Side-chain replacements in a minibinder against a UPF0175 family protein

The target is a UPF0175 family protein from Chloroflexota: MSSTHLELSAEWVNVLRPLADRSLDSFVKELAVLELYRRHLVSGGKAAELLGMERFEFIRYASRLGIPFMDMSPEEMADEAALVQTLR

We start from this 92-residue binder: HELIDFAAFSKEELLILLGRLGDRVSGRFRAAYEEAKRRYPGGPDRKIVERYERQLLNFKEDHEYVVKPLEKAPHAEVVEFFQEPERAILAQ

The predicted pose of the binder on its target:
């Protein structure tokens, strides 16, 4: 299997390198995968595979970065929680 | 916005809540998919409908895989799943 290499200009590198906590290649790949997952264009399972993570680990990781697994307003959450309490 | 004390819920109640939240979200994806099928009846627009279907199926798959490890987890871990600052569930 062949791989593809991406070339980034100095302008890109100057912006990205101070923000990266790992190799630039890995950092950019993670950003791309996270955005595809945010848009639901790949599953958490595929995203995890692409990043070498376990699926549940990836979903929790993405949520800590502000990408919710379930996009739910606080009002919707409160409504559902209240309904569950009525089942007691 | 009210603060919800998830620690006051039993683990069984939290798993029921997780299921209800999943049903609500998948219902929104399903509605979008069904509308796409009506609006784009095949031919050159098939890719649009396939994207909506992919989004629905991706979410349903992920929800199932989130539920399974939480079913085996201690109560405190399930509570943490609902309480994290960048919550897995709440939109920003």
């Amino acid at each position: 299997m062949s791989s593809t290499h991406l070339e980034l200009s100095a302008e890109w590198v100057n912006v990205l390198r101070p923000l990266a906590d790992r190799s630039l290649d890995s950092f950019v790949k993670e950003l791309a995968v996270l955005e595809l997952y945010r848009r639901h264009l790949v599953s958490g399972g595929k995203a995890a595979e692409l990043l070498g993570m376990e699926r549940f680990e990836f979903i929790r990781y993405a949520s800590r970065l502000g990408i919710p697994f379930m996009d739910m307003s606080p009002e919707e959450m409160a409504d559902e929680a209240a309904l569950v309490q009525t089942l007691r | 916005h009210e603060l919800i004390d998830f620690a006051a819920f039993s683990k069984e109640e939290l798993l029921i809540l997780l299921g209800r939240l999943g049903d609500r979200v998948s219902g929104r994806f399903r509605a979008a998919y069904e509308e796409a099928k009506r609006r784009y009846p095949g031919g050159p627009d098939r890719k649009i409908v396939e994207r909506y279907e992919r989004q629905l199926l991706n979410f349903k798959e992920d929800h199932e895989y989130v539920v399974k490890p939480l079913e085996k987890a201690p109560h405190a871990e399930v509570v943490e799943f609902f309480q994290e600052p960048e919550r897995a569930i709440l939109a920003q």

All structures here are computed, and each effect comes from comparing predicted interfaces, not from measurement.

1. If we make the replacement E84L in the binder's third helix, binding is predicted to stay about the same. The glutamate forms a salt bridge with target R60, whereas leucine simply rests against that arginine. Arginine has a hydrocarbon stem as well as a charged tip, so nonpolar contact may compensate here. The starting design remains the incumbent, our best so far.

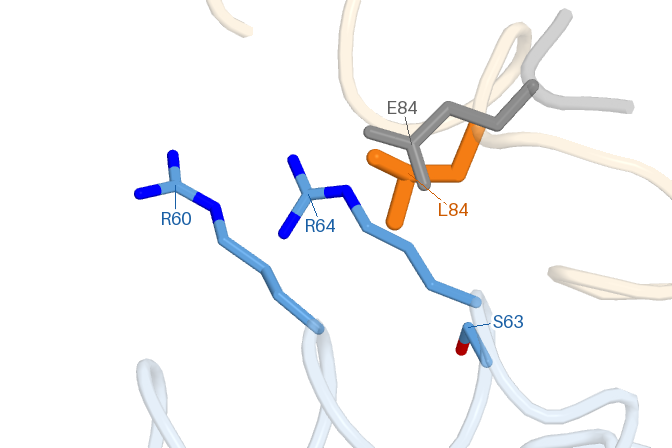
E84L beside target R60, S63 and R64, with the old side chain gray, the new one orange and target residues blue. These views use one predicted model apiece and draw its polar contacts as dashes; some don't hold up in repeat predictions, and the text doesn't count them.

2. With H63M, in the second helix, predicted binding holds. The histidine touches target F69, and the flexible, nonpolar methionine reaches both F69 and M70. But binder A88 loses its backbone hydrogen bond to F69, and the wider reach brings no net benefit. We keep histidine.

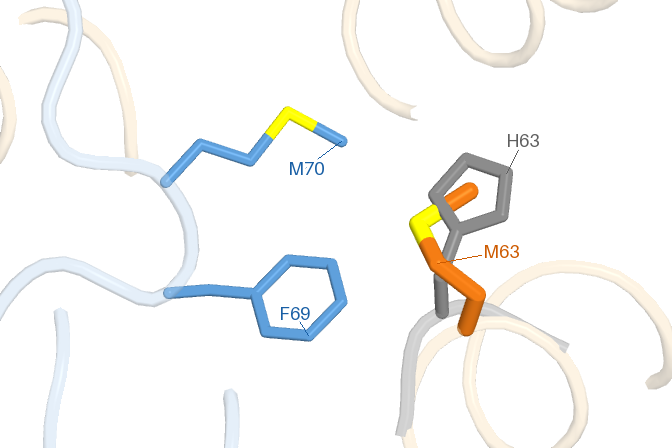
H63M with target F69 and M70.

3. Next comes I4F, in the binder's opening loop, and its computed consequence for complex formation is essentially nil. Isoleucine and phenylalanine both lie against target M77, A78 and A81. This nonpolar patch seems to accommodate a ring without rewarding it, and isoleucine stays.

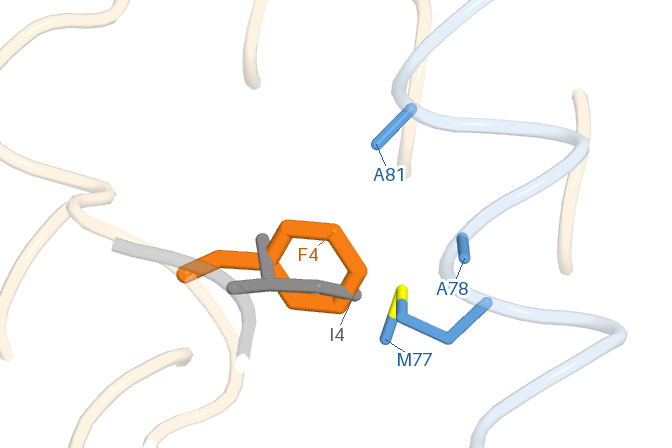
I4F with target M77, A78 and A81.

4. In the modelled complex, the first-helix mutant R28K binds about as favorably as the incumbent. Lysine reproduces arginine's hydrogen bond to the backbone of target D71 and its salt bridge with target E76. Either long, positive side chain apparently serves, and we retain arginine.

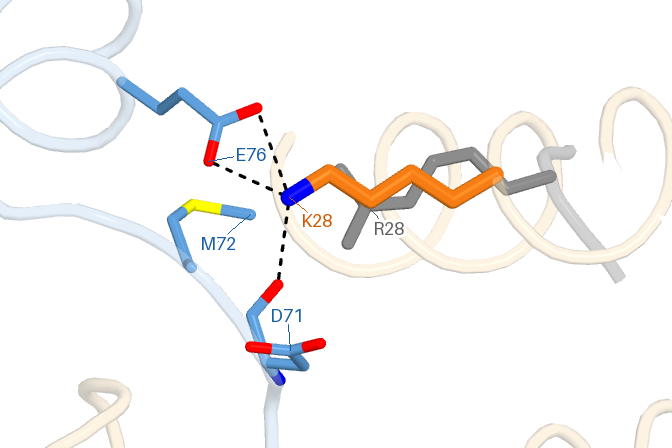
R28K with target D71, M72 and E76.

5. Were we to make L90I, near the binder's C-terminus, predicted binding would hardly move. Leucine contacts target M77, and isoleucine adds M72. The two isomers offer these methionines similar greasy surfaces, which may explain the tie. The incumbent stands.

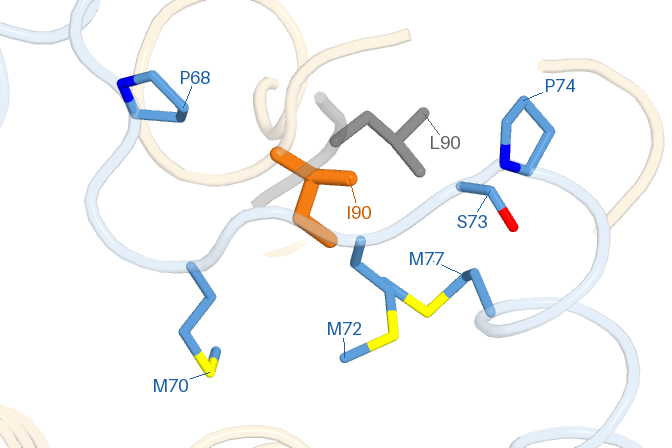
L90I with nearby target residues, including M72 and M77.

6. With D62L, in the second helix, predicted binding worsens. Aspartate sits against target S43 and F69 and accepts a hydrogen bond from the backbone of G44. Leucine meets F69 and M70 but cannot make that bond. Other contacts rearrange too: binder R54 engages target L41 and V42, while binder F29 and R51 lose target H40 and L41. I infer that aspartate helps register the helix against this loop, and we keep it.

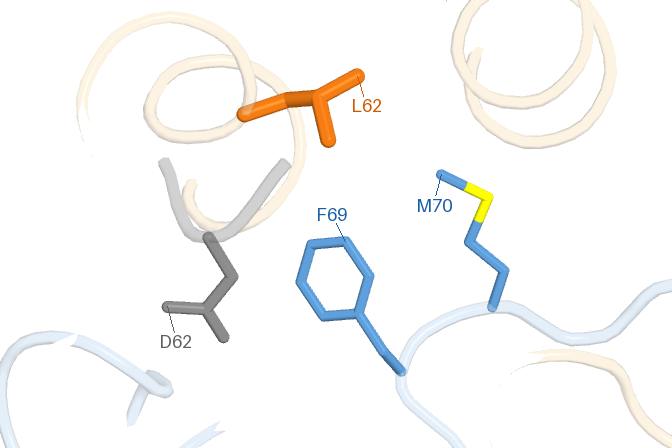
D62L with target F69 and M70, the old binder overlaid on the new pose.

7. Now take I89M, in the third helix: the computed consequence is a gain. Isoleucine nestles against target M70 and M77, with a backbone hydrogen bond to M72, yet methionine has no consistent target contact in this mutant. Local contacts therefore don't explain the result. Elsewhere, binder L18 reaches target M70, binder Y65 hydrogen-bonds to target R55, and binder E77 pairs with target R60, although some contacts near the binder's tail disappear. The benefit may come from that resettling. This mutant becomes the incumbent.

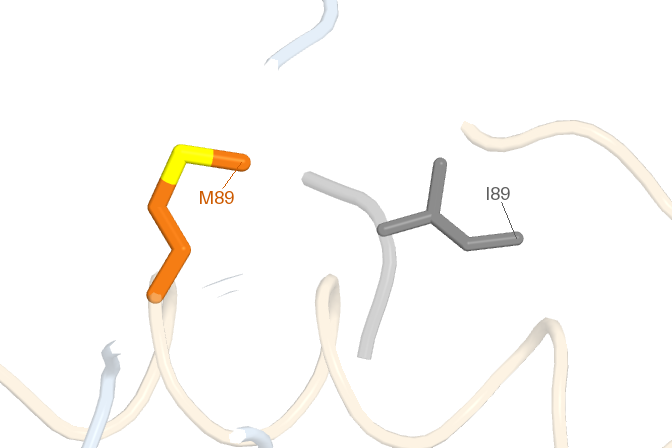
I89M, with the old binder overlaid on the new pose and no target residue near enough to draw.

8. Modelled with the target, the R24K mutant binds about as well as the new incumbent. From the first helix, arginine touches target M72 and forms salt bridges with E76 and E80. Lysine keeps only E80, which suggests that the broader network is dispensable. Arginine nevertheless stays.

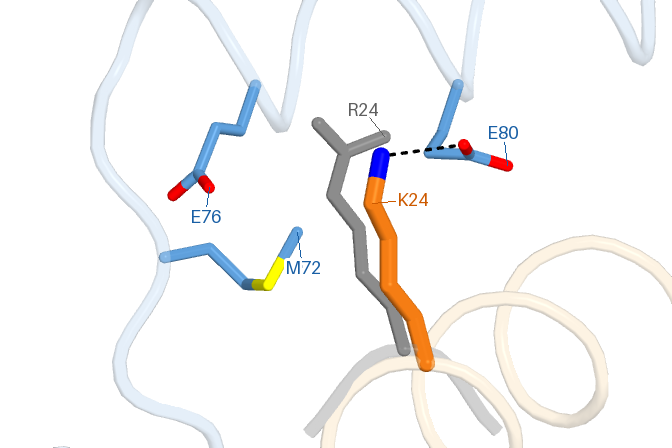
R24K with target M72, E76 and E80.

9. If we make E84L again, now alongside M89, binding is expected to suffer. In this incumbent the glutamate bridges to target R64 as well as R60. Leucine touches R60 and S63 but offers no countercharge, and binder F81 also loses touch with R60. The glutamate's larger role may be why a replacement tolerated earlier is costly now. We reject it.

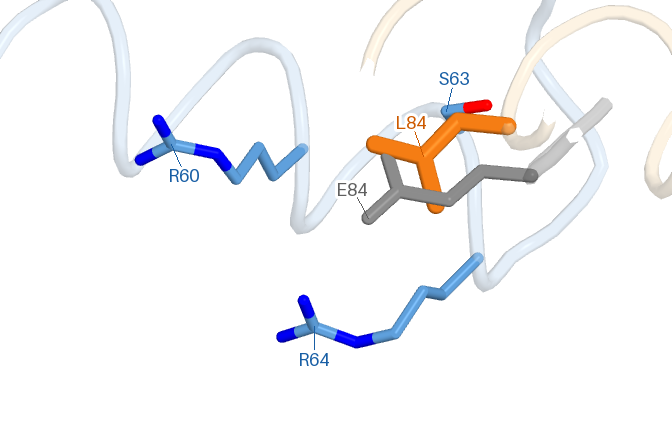
E84L in the I89M background, with target R60, S63 and R64.

10. With A8E, in the opening loop, computed binding declines. Alanine only grazes target R88, while the mutant makes a backbone hydrogen bond to it, with no salt bridge. These contacts don't account for the loss, but they show that an acid placed near an arginine need not pair with it. Alanine stays.

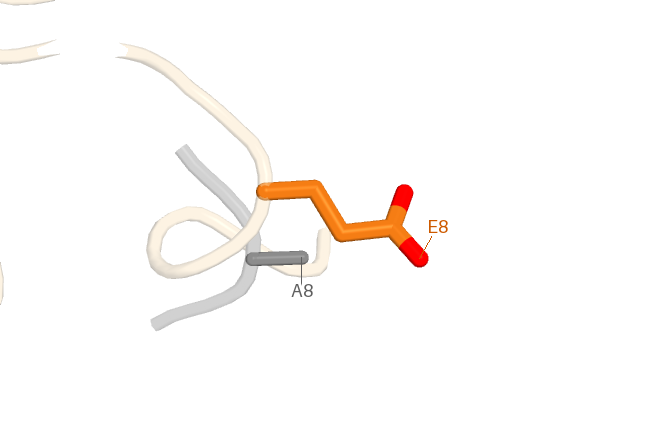
A8E, with no target residue near enough to draw.

11. For R51I, in the second helix, the predicted consequence is a large loss. Arginine lies against target L41, which the shorter, branched isoleucine scarcely reaches. Farther away, binder L18 and L21 lose target M70, and binder R24 loses M72, though a few new contacts appear. Arginine's length may help seat the binder as a whole, something hydrophobicity alone cannot supply. We keep R51.

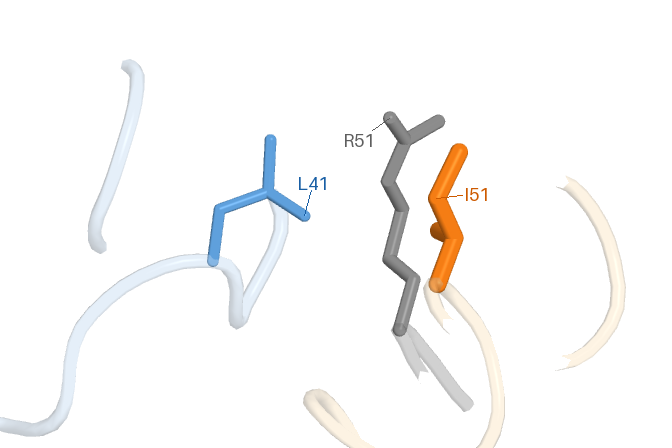
R51I with target L41.

12. In the model, the third-helix mutant P85Q binds more favorably than the incumbent. Proline makes only glancing contact with target S63. Glutamine hydrogen-bonds to S63 and to the backbone of target F69, and also leans against F69. Its amide can both donate and accept hydrogen bonds, which plausibly suits these polar groups, and removing proline may also relax the helix. This mutant, carrying I89M and P85Q, is our new incumbent.

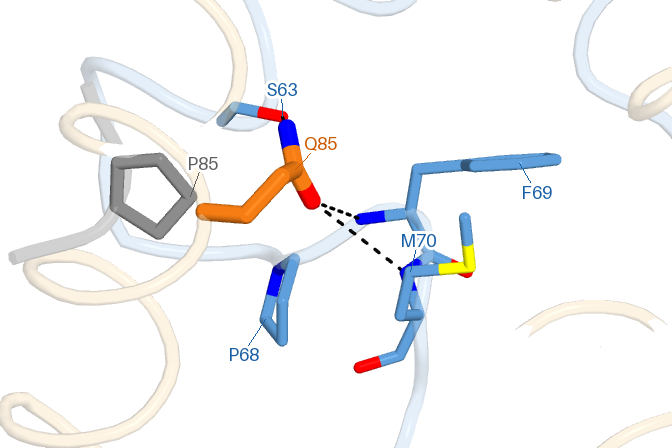
P85Q with target S63, P68, F69 and M70.

13. If we introduce I4P, binding will probably be unaffected. Proline keeps isoleucine's contacts with target A78 and A81 but gives up M77, while binder H1 trades target P74 for a hydrogen bond to D79. As with phenylalanine, this loop position seems indifferent to nonpolar shape. We leave it alone.

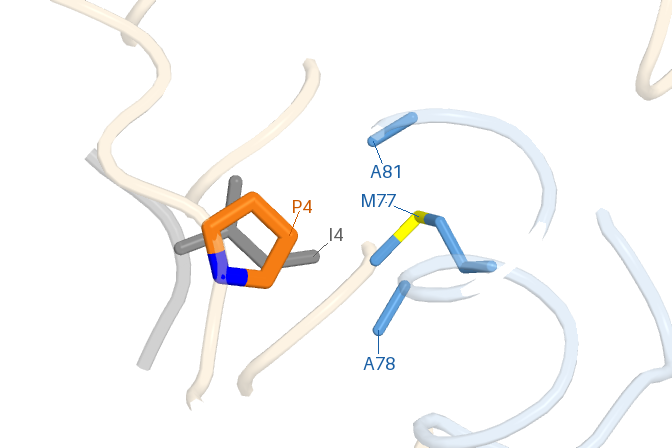
I4P with target M77, A78 and A81.

14. With E77D, in the third helix, expected binding is unchanged. Glutamate forms a salt bridge with target R60, whereas aspartate, a methylene shorter, makes no lasting contact. Binder E80 and E84 also pair with R60 in the incumbent, so this bridge may be redundant. Glutamate remains.

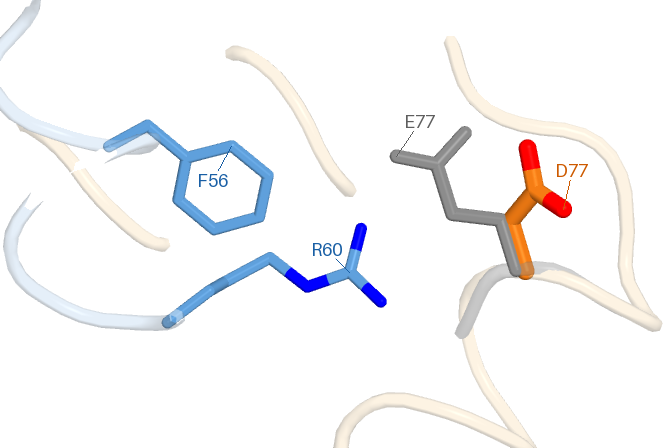
E77D with target F56 and R60.

15. We turn to A8W, and its computed consequence is no real difference. In the current incumbent, alanine already has the backbone hydrogen bond to target R88. Tryptophan preserves it, but its ring finds no partner. Neither replacement at this position has made a side-chain bond to the target, and we keep alanine.

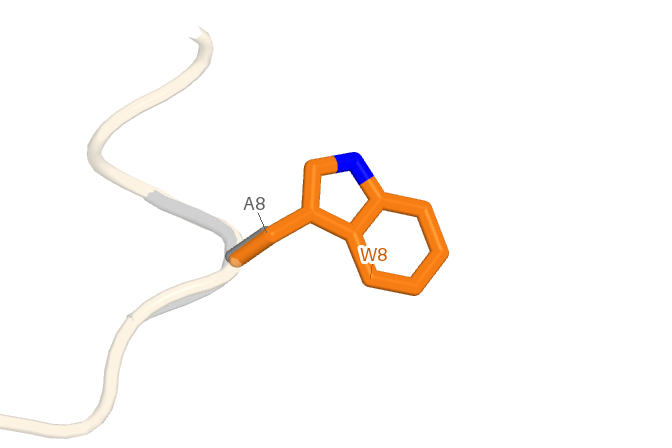
A8W, with no target residue near enough to draw.

16. In the predicted complex, the first-helix mutant R20K binds about as favorably as the incumbent. Arginine pairs with target E80 and touches L83, while lysine gives up both and lies against V84. Binder R24 also serves E80, perhaps cushioning the change. We do not adopt it.

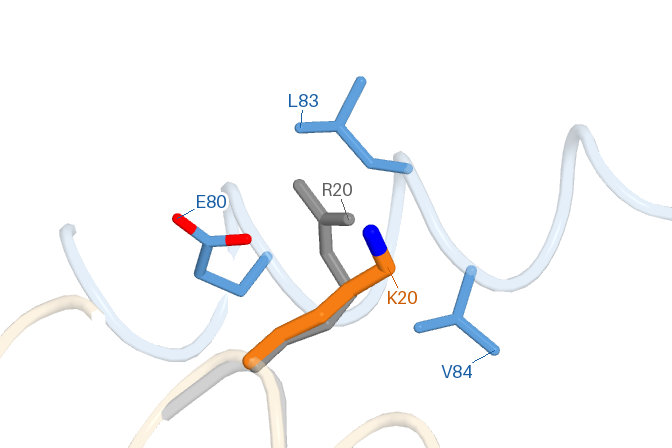
R20K with target E80, L83 and V84.

17. If we make E13M, also in the first helix, predicted binding stays level. Glutamate contacts target V84 and forms a salt bridge with R88. Methionine lies along V84, Q85 and R88, and binder A8 loses its backbone bond to R88. Added packing may offset the lost polar interactions. The incumbent is unchanged.

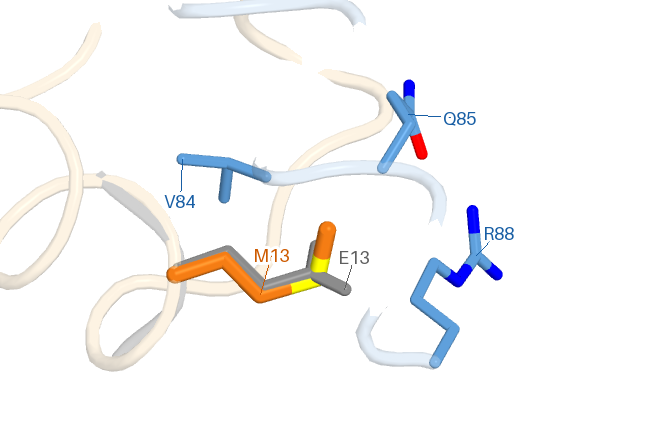
E13M with target V84, Q85 and R88.

The best design overall carries I89M and P85Q, and is predicted to bind far better than the start: HELIDFAAFSKEELLILLGRLGDRVSGRFRAAYEEAKRRYPGGPDRKIVERYERQLLNFKEDHEYVVKPLEKAPHAEVVEFFQEQERAMLAQ

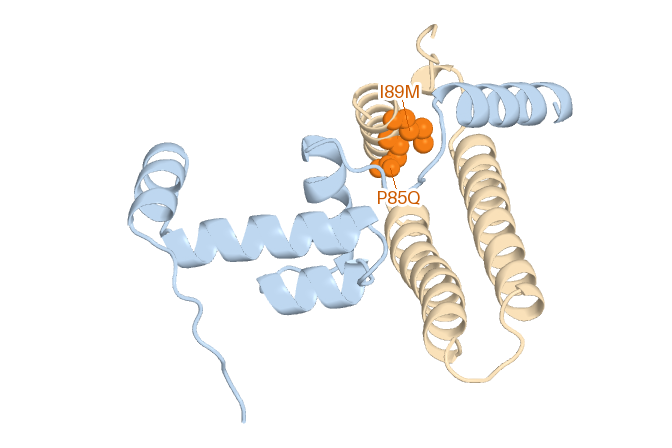
The final complex, with the target pale blue, the binder pale orange and the side chains that differ from the start as orange spheres.

So what does this target want? The predictions favor nonpolar cover for its F56, F69, M70, M72 and M77. In the final model, binder L18, L21, F59, V66 and F81 help provide it, though none was varied. Binder M89, despite lacking steady contacts when introduced, now lies against target P68, M70, M72, P74 and M77.

Around that surface, the predictions favor a long arginine at binder position 51 against target L41, and an aspartate at 62 to hydrogen-bond with the backbone of target G44 and G45. They also favor glutamine at 85 for target S63 and the F69 backbone, and glutamate at 84 once it reaches both target R60 and R64.

Binder positions 4, 13, 20, 24, 28, 63, 77 and 90 tolerate the replacements tried, without a predicted gain. What the models argue against is glutamate at 8, and trading the polar residues at 51, 62 or, after I89M, 84 for branched hydrophobic ones.